Scientist: The target is the Rpb8 subunit of RNA polymerase from Microsporidia: MQILVDTFRLSAIDKDGKLYSNVSRAHMESTDSSLVLDYNSVLCKLESGHTVEIRILKGFNDNIECHYLMHGKVYCVDNKGSRTILKASFGGLLLIIDSPREKINSIRDKDEITLALTFM

The starting nanobody, numbered sequentially along its chain, is: QVQLQESGGGLVQAGGSLRLSCAASGRSISIFTLGWYRQAPGKERELVATIFIDGSEEYADSVRGRFTIARDNAKNTVYLQMNSLNPEDTAVYYCNAREPATLDRPSEHYWGQGTQVTVSS

Predicted starting complex, target first:
Amino acid sequence: MQILVDTFRLSAIDKDGKLYSNVSRAHMESTDSSLVLDYNSVLCKLESGHTVEIRILKGFNDNIECHYLMHGKVYCVDNKGSRTILKASFGGLLLIIDSPREKINSIRDKDEITLALTFM
Amino acid sequence: QVQLQESGGGLVQAGGSLRLSCAASGRSISIFTLGWYRQAPGKERELVATIFIDGSEEYADSVRGRFTIARDNAKNTVYLQMNSLNPEDTAVYYCNAREPATLDRPSEHYWGQGTQVTVSS
């Protein structure tokens, strides 16, 4: 089940420096959402100016056509007014999404998720 | 924080053009994703156009090809050029600035007061 499908633009990569040599942190924006993502920078080469499709699916799913994929678990869903803050971890790599509540209202804490990223 | 003030609205005949301005004060617009929204009477507020930090643009289907969003970082102002206006474009137009989320805080949204655009047939 798809939780979120949206197109994001990178606004920054590693703006506060790198935590580890093979991990980068991307800051991304869509028309109505904001996202921070840790990713394996050896396997995924994001650059400023990239447009990427982000898909988040409930459950683990390896049968997805994409350029980069991670399995993880939600550890926070915070509903504040018309917005929802979703936080997930992919073996220690973090995802934070700030989105309209109606886009991600079917997700719960401890849900397993798949994140798929496609360069556009 | 940042304060946004729209101007340039008014009454215009169908087929005409208007240019809306949104002047920002307090902080530079260069760090925001900027947008124009509109709300017609009895309808929900809808996104019209977005300009991202990297300069790329997105438009609602109803205005694509007729409206153009632009930012001028030196003047700390974002614009909406509206061409080929029709009565269905009648609405209050709002400027929005969105600050990206960080690990420590959610995205912050800032709104202007709105400017009325009325298109007569």

Colleague: All structures and outcomes here are computed, with no experimental confirmation.

Scientist: The binder's Asp54, in CDR2, just grazes target Arg9 and Gly49. Is D54S deleterious to binding?

Colleague: Yes, it is predicted to be, so Asp54 stays. The candidate has no reliable pose. Removing a negative charge near Arg9 may matter despite the light contact.

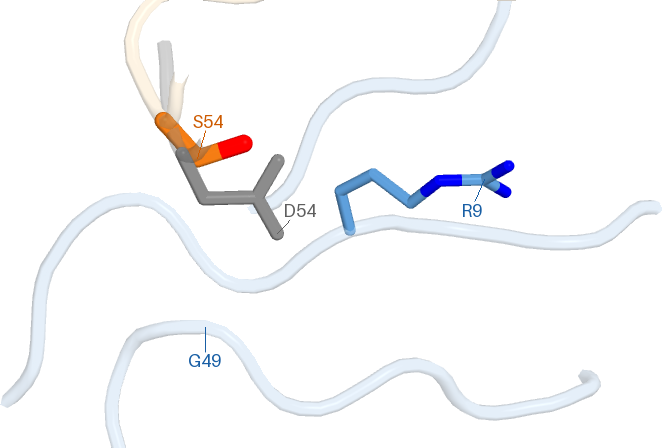
D54S beside target Arg9 and Gly49, with the old side chain gray, the new one orange and target residues blue. Each close-up shows one of several predicted models, with close polar atoms joined by dashes; the text counts only contacts that most of the models share.

Scientist: Pro100 in CDR3 rests against target Glu29. Would P100H bind weaker than the working design, or stronger?

Colleague: Weaker, the prediction suggests, and we keep proline. No dependable placement emerges; histidine may be too bulky here.

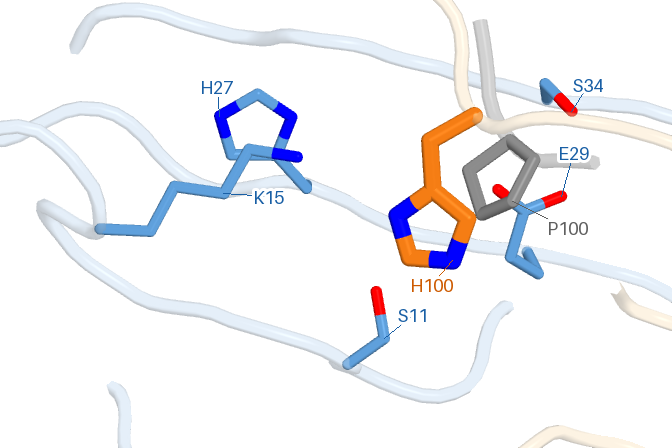
P100H with target Ser11, Lys15, His27, Glu29 and Ser34.

Scientist: Ser56 in CDR2 hydrogen-bonds to target Arg9. Is S56A harmful or helpful?

Colleague: Helpful, as modelled, and it joins the working design. Alanine packs against Arg9, whose salt bridge switches from the binder's Glu58 to its Asp54. Losing the hydroxyl perhaps frees the arginine to settle into a better pairing.

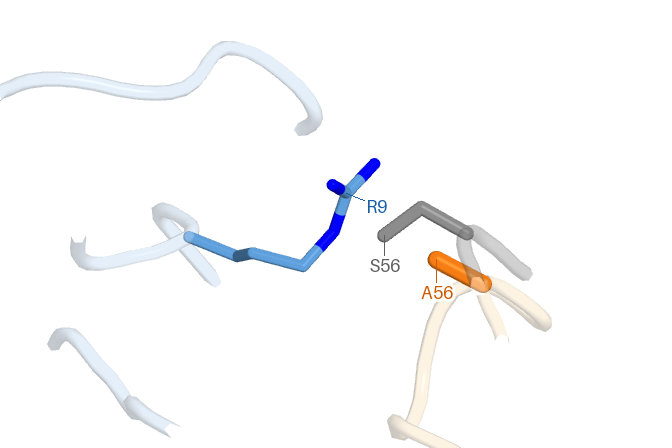
S56A next to target Arg9.

Scientist: Leu103 in CDR3 lies against target Arg25, Val36, Leu94 and Ile96. Does L103F reduce binding?

Colleague: No, it increases predicted binding and is carried forward. Phenylalanine holds those contacts and also reaches target Leu95. The larger ring probably covers this mostly hydrophobic strand surface more fully.

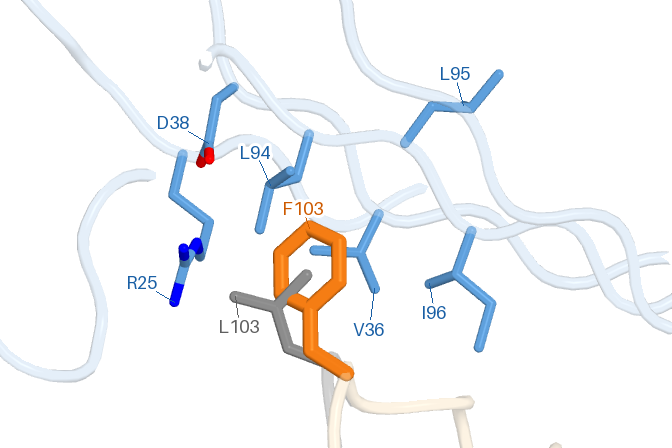
L103F among target Arg25, Val36, Asp38, Leu94, Leu95 and Ile96.

Scientist: The binder's Ala56 now touches target Arg9. What would you anticipate from A56Y?

Colleague: Essentially no change in predicted binding, so alanine remains. Tyrosine also leans on Arg9 but finds no new partner, which suggests room that it does not profit from.

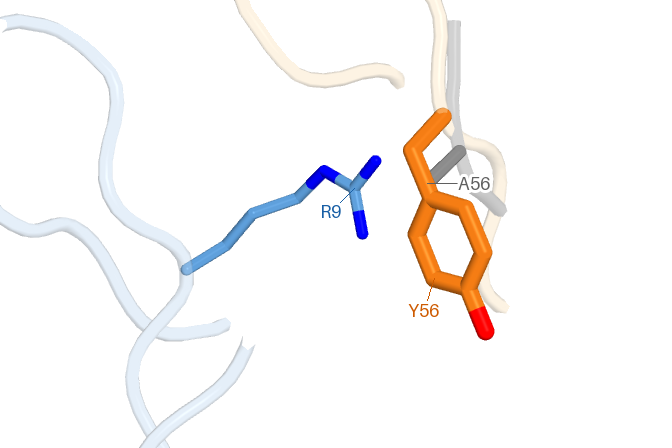
A56Y alongside target Arg9.

Scientist: Phe52 in CDR2 contacts target Arg9, Glu29, Ser30 and Thr31, while Phe103 covers the patch around target Val36. What is the net effect of F52L+F103V?

Colleague: A large predicted loss, and both phenylalanines stay. The binder has no credible pose. Shrinking two rings plausibly leaves gaps at both sites, though the pair cannot tell us which matters more.

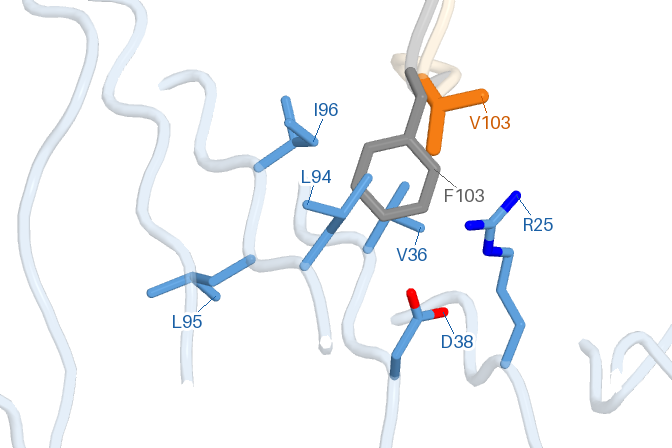
F103V with target Arg25, Val36, Asp38, Leu94, Leu95 and Ile96.

Scientist: In CDR3, Thr102 brushes target Val36 and Ile96, and Ser107 sits against target Asp98, hydrogen-bonding through its backbone. Is T102Y+S107I deleterious?

Colleague: Yes, by the prediction, so neither is kept. Tyr102 only skims Ile96, and Ile107 touches Asp98 without the hydrogen bond. The binder's His109 bonds to Asp98 instead, and its Ala101 gains packing on target Ser34. However, its Pro100 and Pro106 lose their contacts, and its Arg98 approaches the like-charged target Arg83. Either bulky replacement could be displacing the loop.

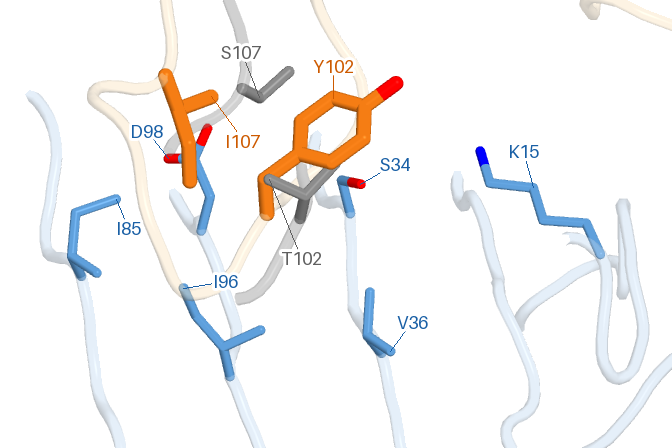
T102Y+S107I with target Lys15, Ser34, Val36, Ile85, Ile96 and Asp98.

Scientist: Ala101 in CDR3 makes a backbone hydrogen bond to target Ser34. Would A101V bind weaker or stronger?

Colleague: Stronger, most likely, in the prediction, and we adopt it. Valine preserves that bond and packs against target Ser34, Leu35, Ile96 and Asp98. Its two extra methyl groups seem to fill space that alanine leaves empty.

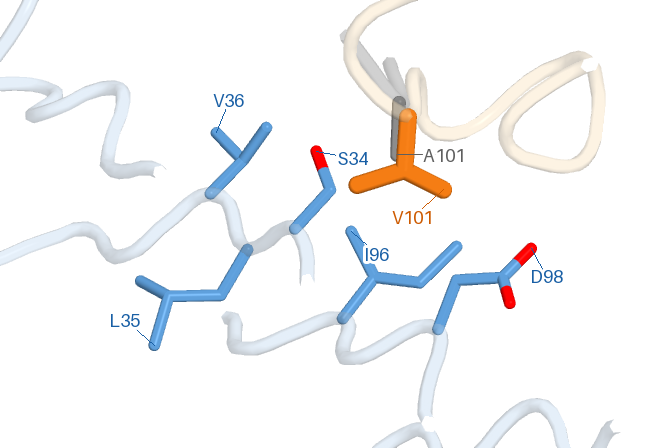
A101V amid target Ser34, Leu35, Val36, Ile96 and Asp98.

Scientist: Glu58 in CDR2 rests on target Thr31, and the binder's Pro100 now only grazes target Glu29 and Ser34. Is E58Y+P100G harmful or helpful?

Colleague: Apparently helpful to computed binding, so both go forward. Tyr58 and Gly100 have the same partners as before, so the contacts don't explain the gain. Tyrosine might cover Thr31 better, or glycine might relax the loop, but neither is tested alone.

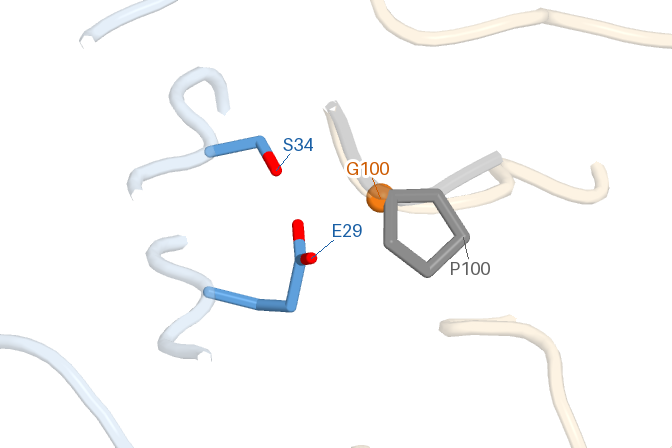
P100G near target Glu29 and Ser34.

Scientist: The binder's Asp54 now packs against target Arg9 and forms a salt bridge with it. Does D54A reduce binding?

Colleague: Yes, predicted binding falls sharply, and aspartate stays. No trustworthy pose is found. Alanine, like serine earlier, cannot pair with the arginine's charge, which points to the carboxylate as the useful feature.

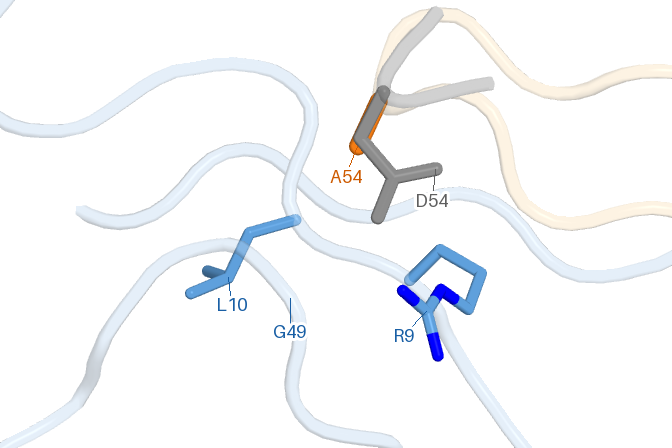
D54A laid onto the earlier design's pose, with target Arg9, Leu10 and Gly49.

Scientist: The binder's Phe52 still spans target Arg9 and Glu29 through Thr31, and its Gly100 lightly touches target Glu29 and Ser34. What would you anticipate from F52Y+G100D?

Colleague: A steep predicted decline, so the working design stands. This candidate has no convincing placement. Aspartate could repel Glu29, or the tyrosine hydroxyl could crowd a snug site; the two effects can't be separated.

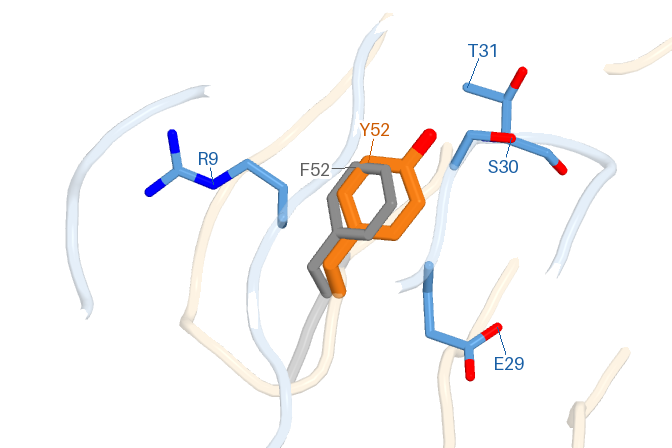
F52Y laid onto the earlier design's pose, with target Arg9, Glu29, Ser30 and Thr31.

Scientist: The binder's Thr102 makes only glancing contact with target Ile96. What is the net effect of T102V?

Colleague: A large net loss in modelled binding, and threonine is retained. Valine grazes Ile96 too, but the binder's Ser107 lets go of target Asp98, which bonds to its His109 instead. The two side chains are similar in shape, so threonine's hydroxyl may help organize the loop.

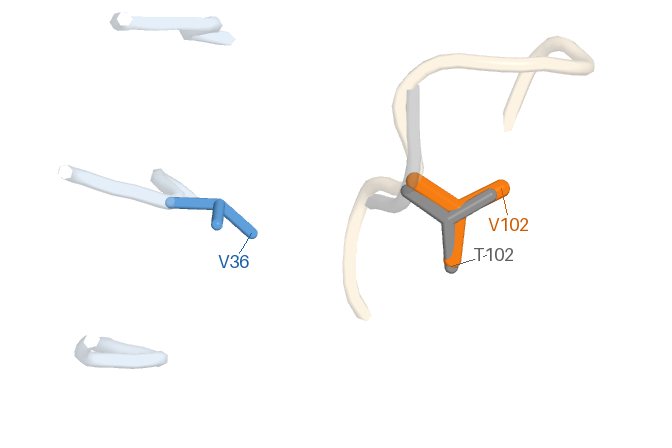
T102V beside target Val36.

Scientist: The binder's Phe52 lies against target Arg9 and the stretch from Glu29 to Thr31, and its Ser107 holds target Asp98. Is F52S+S107K deleterious?

Colleague: Yes, severely so in the prediction, and both are dropped. No reliable pose remains. Serine gives up the ring's broad surface, and lysine may be too long despite complementing the charge of Asp98. Either could be responsible.

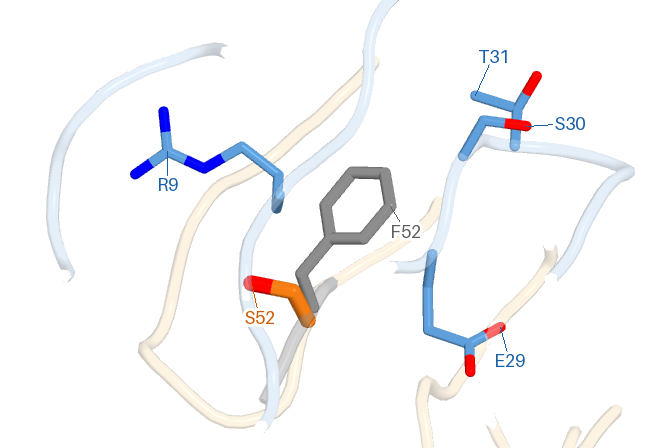
F52S laid onto the earlier design's pose, with target Arg9, Glu29, Ser30 and Thr31.

Scientist: Next to the binder's Ser107, which bonds to target Asp98 through its backbone, Glu108 has no stable target contact. Would S107A+E108R bind weaker or stronger?

Colleague: Stronger is the prediction, and both enter the working design. Ala107 keeps the packing and the backbone bond, so the serine hydroxyl looks dispensable. Arg108 finds no lasting partner. The charge reversal might suit the nearby acidic Asp98, but the contacts neither explain the gain nor assign it to one replacement.

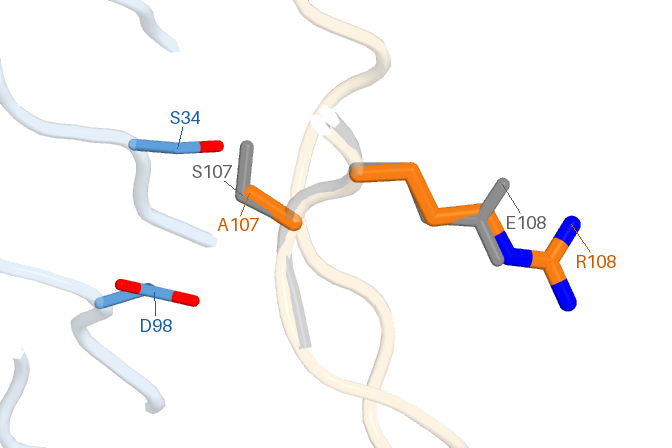
S107A+E108R with target Ser34 and Asp98.

Scientist: Ile53 in CDR2 packs against target Ser11. Is I53S harmful or helpful?

Colleague: Neither, according to the prediction, so isoleucine stays. Serine only brushes Ser11, which suggests that this packing contributes little.

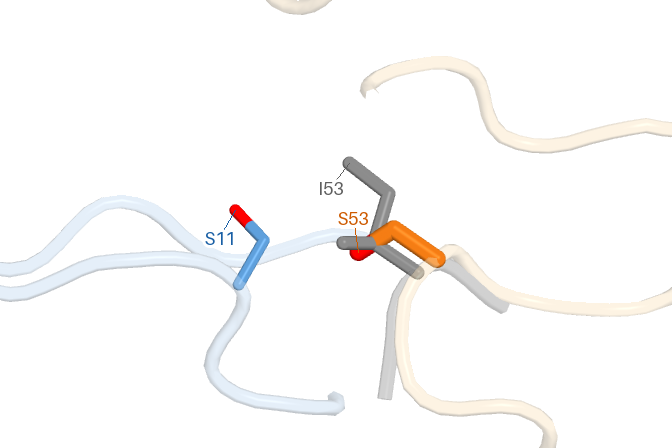
I53S next to target Ser11.

Scientist: Thr33 in CDR1 just reaches target Glu29. Does T33S reduce binding?

Colleague: Yes, it reduces predicted binding and is set aside. Serine still grazes Glu29, but the binder's Arg98 loses a hydrogen bond to the backbone of target Ser33, and its Pro106 leaves target Ile85. Threonine's methyl group may help brace CDR3.

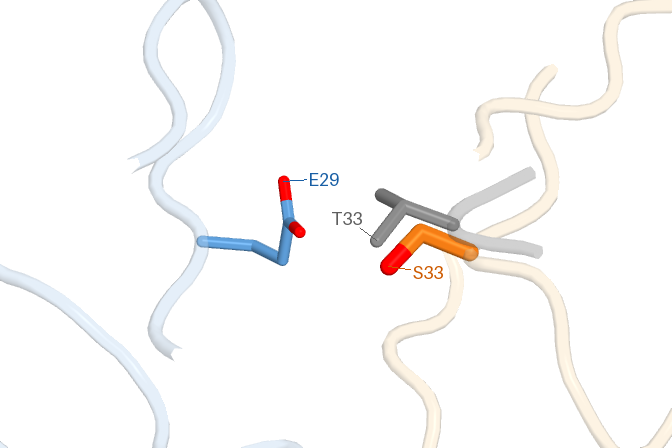
T33S beside target Glu29.

Scientist: With Ala107 and Arg108 in place, the binder's Thr102 skims target Val36 and Ile96. What would you anticipate from T102V in this setting?

Colleague: Again a large predicted decline, so Thr102 remains. Valine adds faint contacts with target Lys15 and His27, but the binder's Val101 loses target Ile96 and its Phe103 loses target Leu95. Both times the damage appears at other CDR3 positions, consistent with threonine shaping the loop.

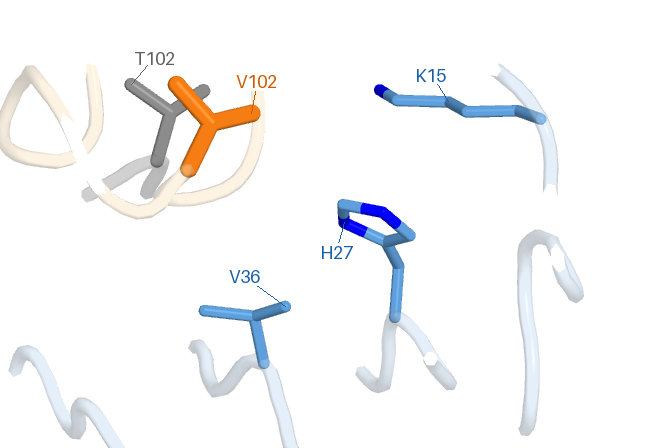
T102V with target Lys15, His27 and Val36.

Scientist: The binder's Phe52 contacts target Arg9, Glu29, Ser30 and Thr31. What is the net effect of F52T alone?

Colleague: A heavy loss in computed binding, and phenylalanine is kept. Threonine only grazes Ser30. The binder's framework Leu47 comes off Thr31 and its Ala56 off Arg9, while its Arg98 shifts against target Ser33 and toward the positive target Arg83. This single replacement suggests that the ring seats the surrounding interface.

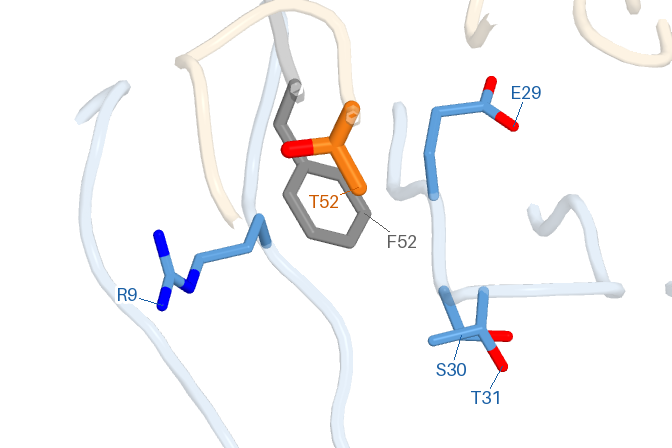
F52T with target Arg9, Glu29, Ser30 and Thr31.

Scientist: Which design comes out best overall?

Colleague: The one carrying S56A+E58Y+P100G+A101V+L103F+S107A+E108R. It has a confidently modelled interface and is predicted to bind far better than the start: QVQLQESGGGLVQAGGSLRLSCAASGRSISIFTLGWYRQAPGKERELVATIFIDGAEYYADSVRGRFTIARDNAKNTVYLQMNSLNPEDTAVYYCNAREGVTFDRPARHYWGQGTQVTVSS

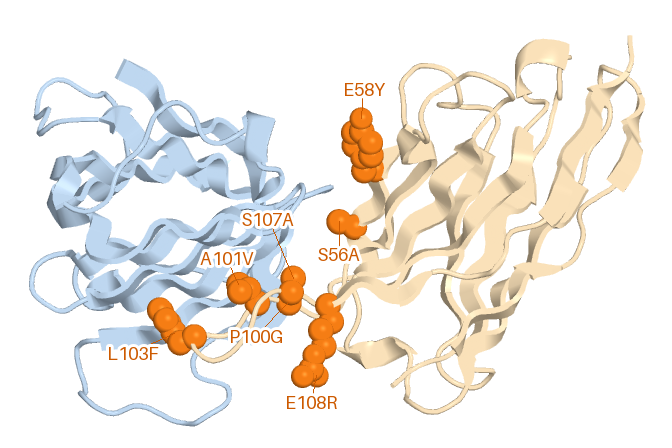
The final complex, with the target pale blue, the binder pale orange and side chains that differ from the start as orange spheres.

Scientist: So what does this target want from a binder?

Colleague: Around target Arg9 and the stretch from Glu29 to Thr31, the predictions favor phenylalanine at binder position 52, aspartate at 54 for the salt bridge, and alanine or tyrosine at 56. The binder's Arg98, never varied, pairs with target Glu29 and bonds to the backbone just beyond it.

On the strands bearing target Val36 and Ile96, they favor hydrophobic filling, with valine at binder position 101 and phenylalanine at 103. Backbone hydrogen bonds from 101 and 107 hold target Ser34 and Asp98, and small residues fit at 107. Tyr58 with Gly100, and Ala107 with Arg108, are supported only as pairs.

The predictions argue against shrinking the binder's Phe52, neutralizing its Asp54 or placing histidine at 100, and less certainly against bulk at 107. They also favor keeping its Thr33 and Thr102, which hardly touch the target but appear to hold CDR3 in position.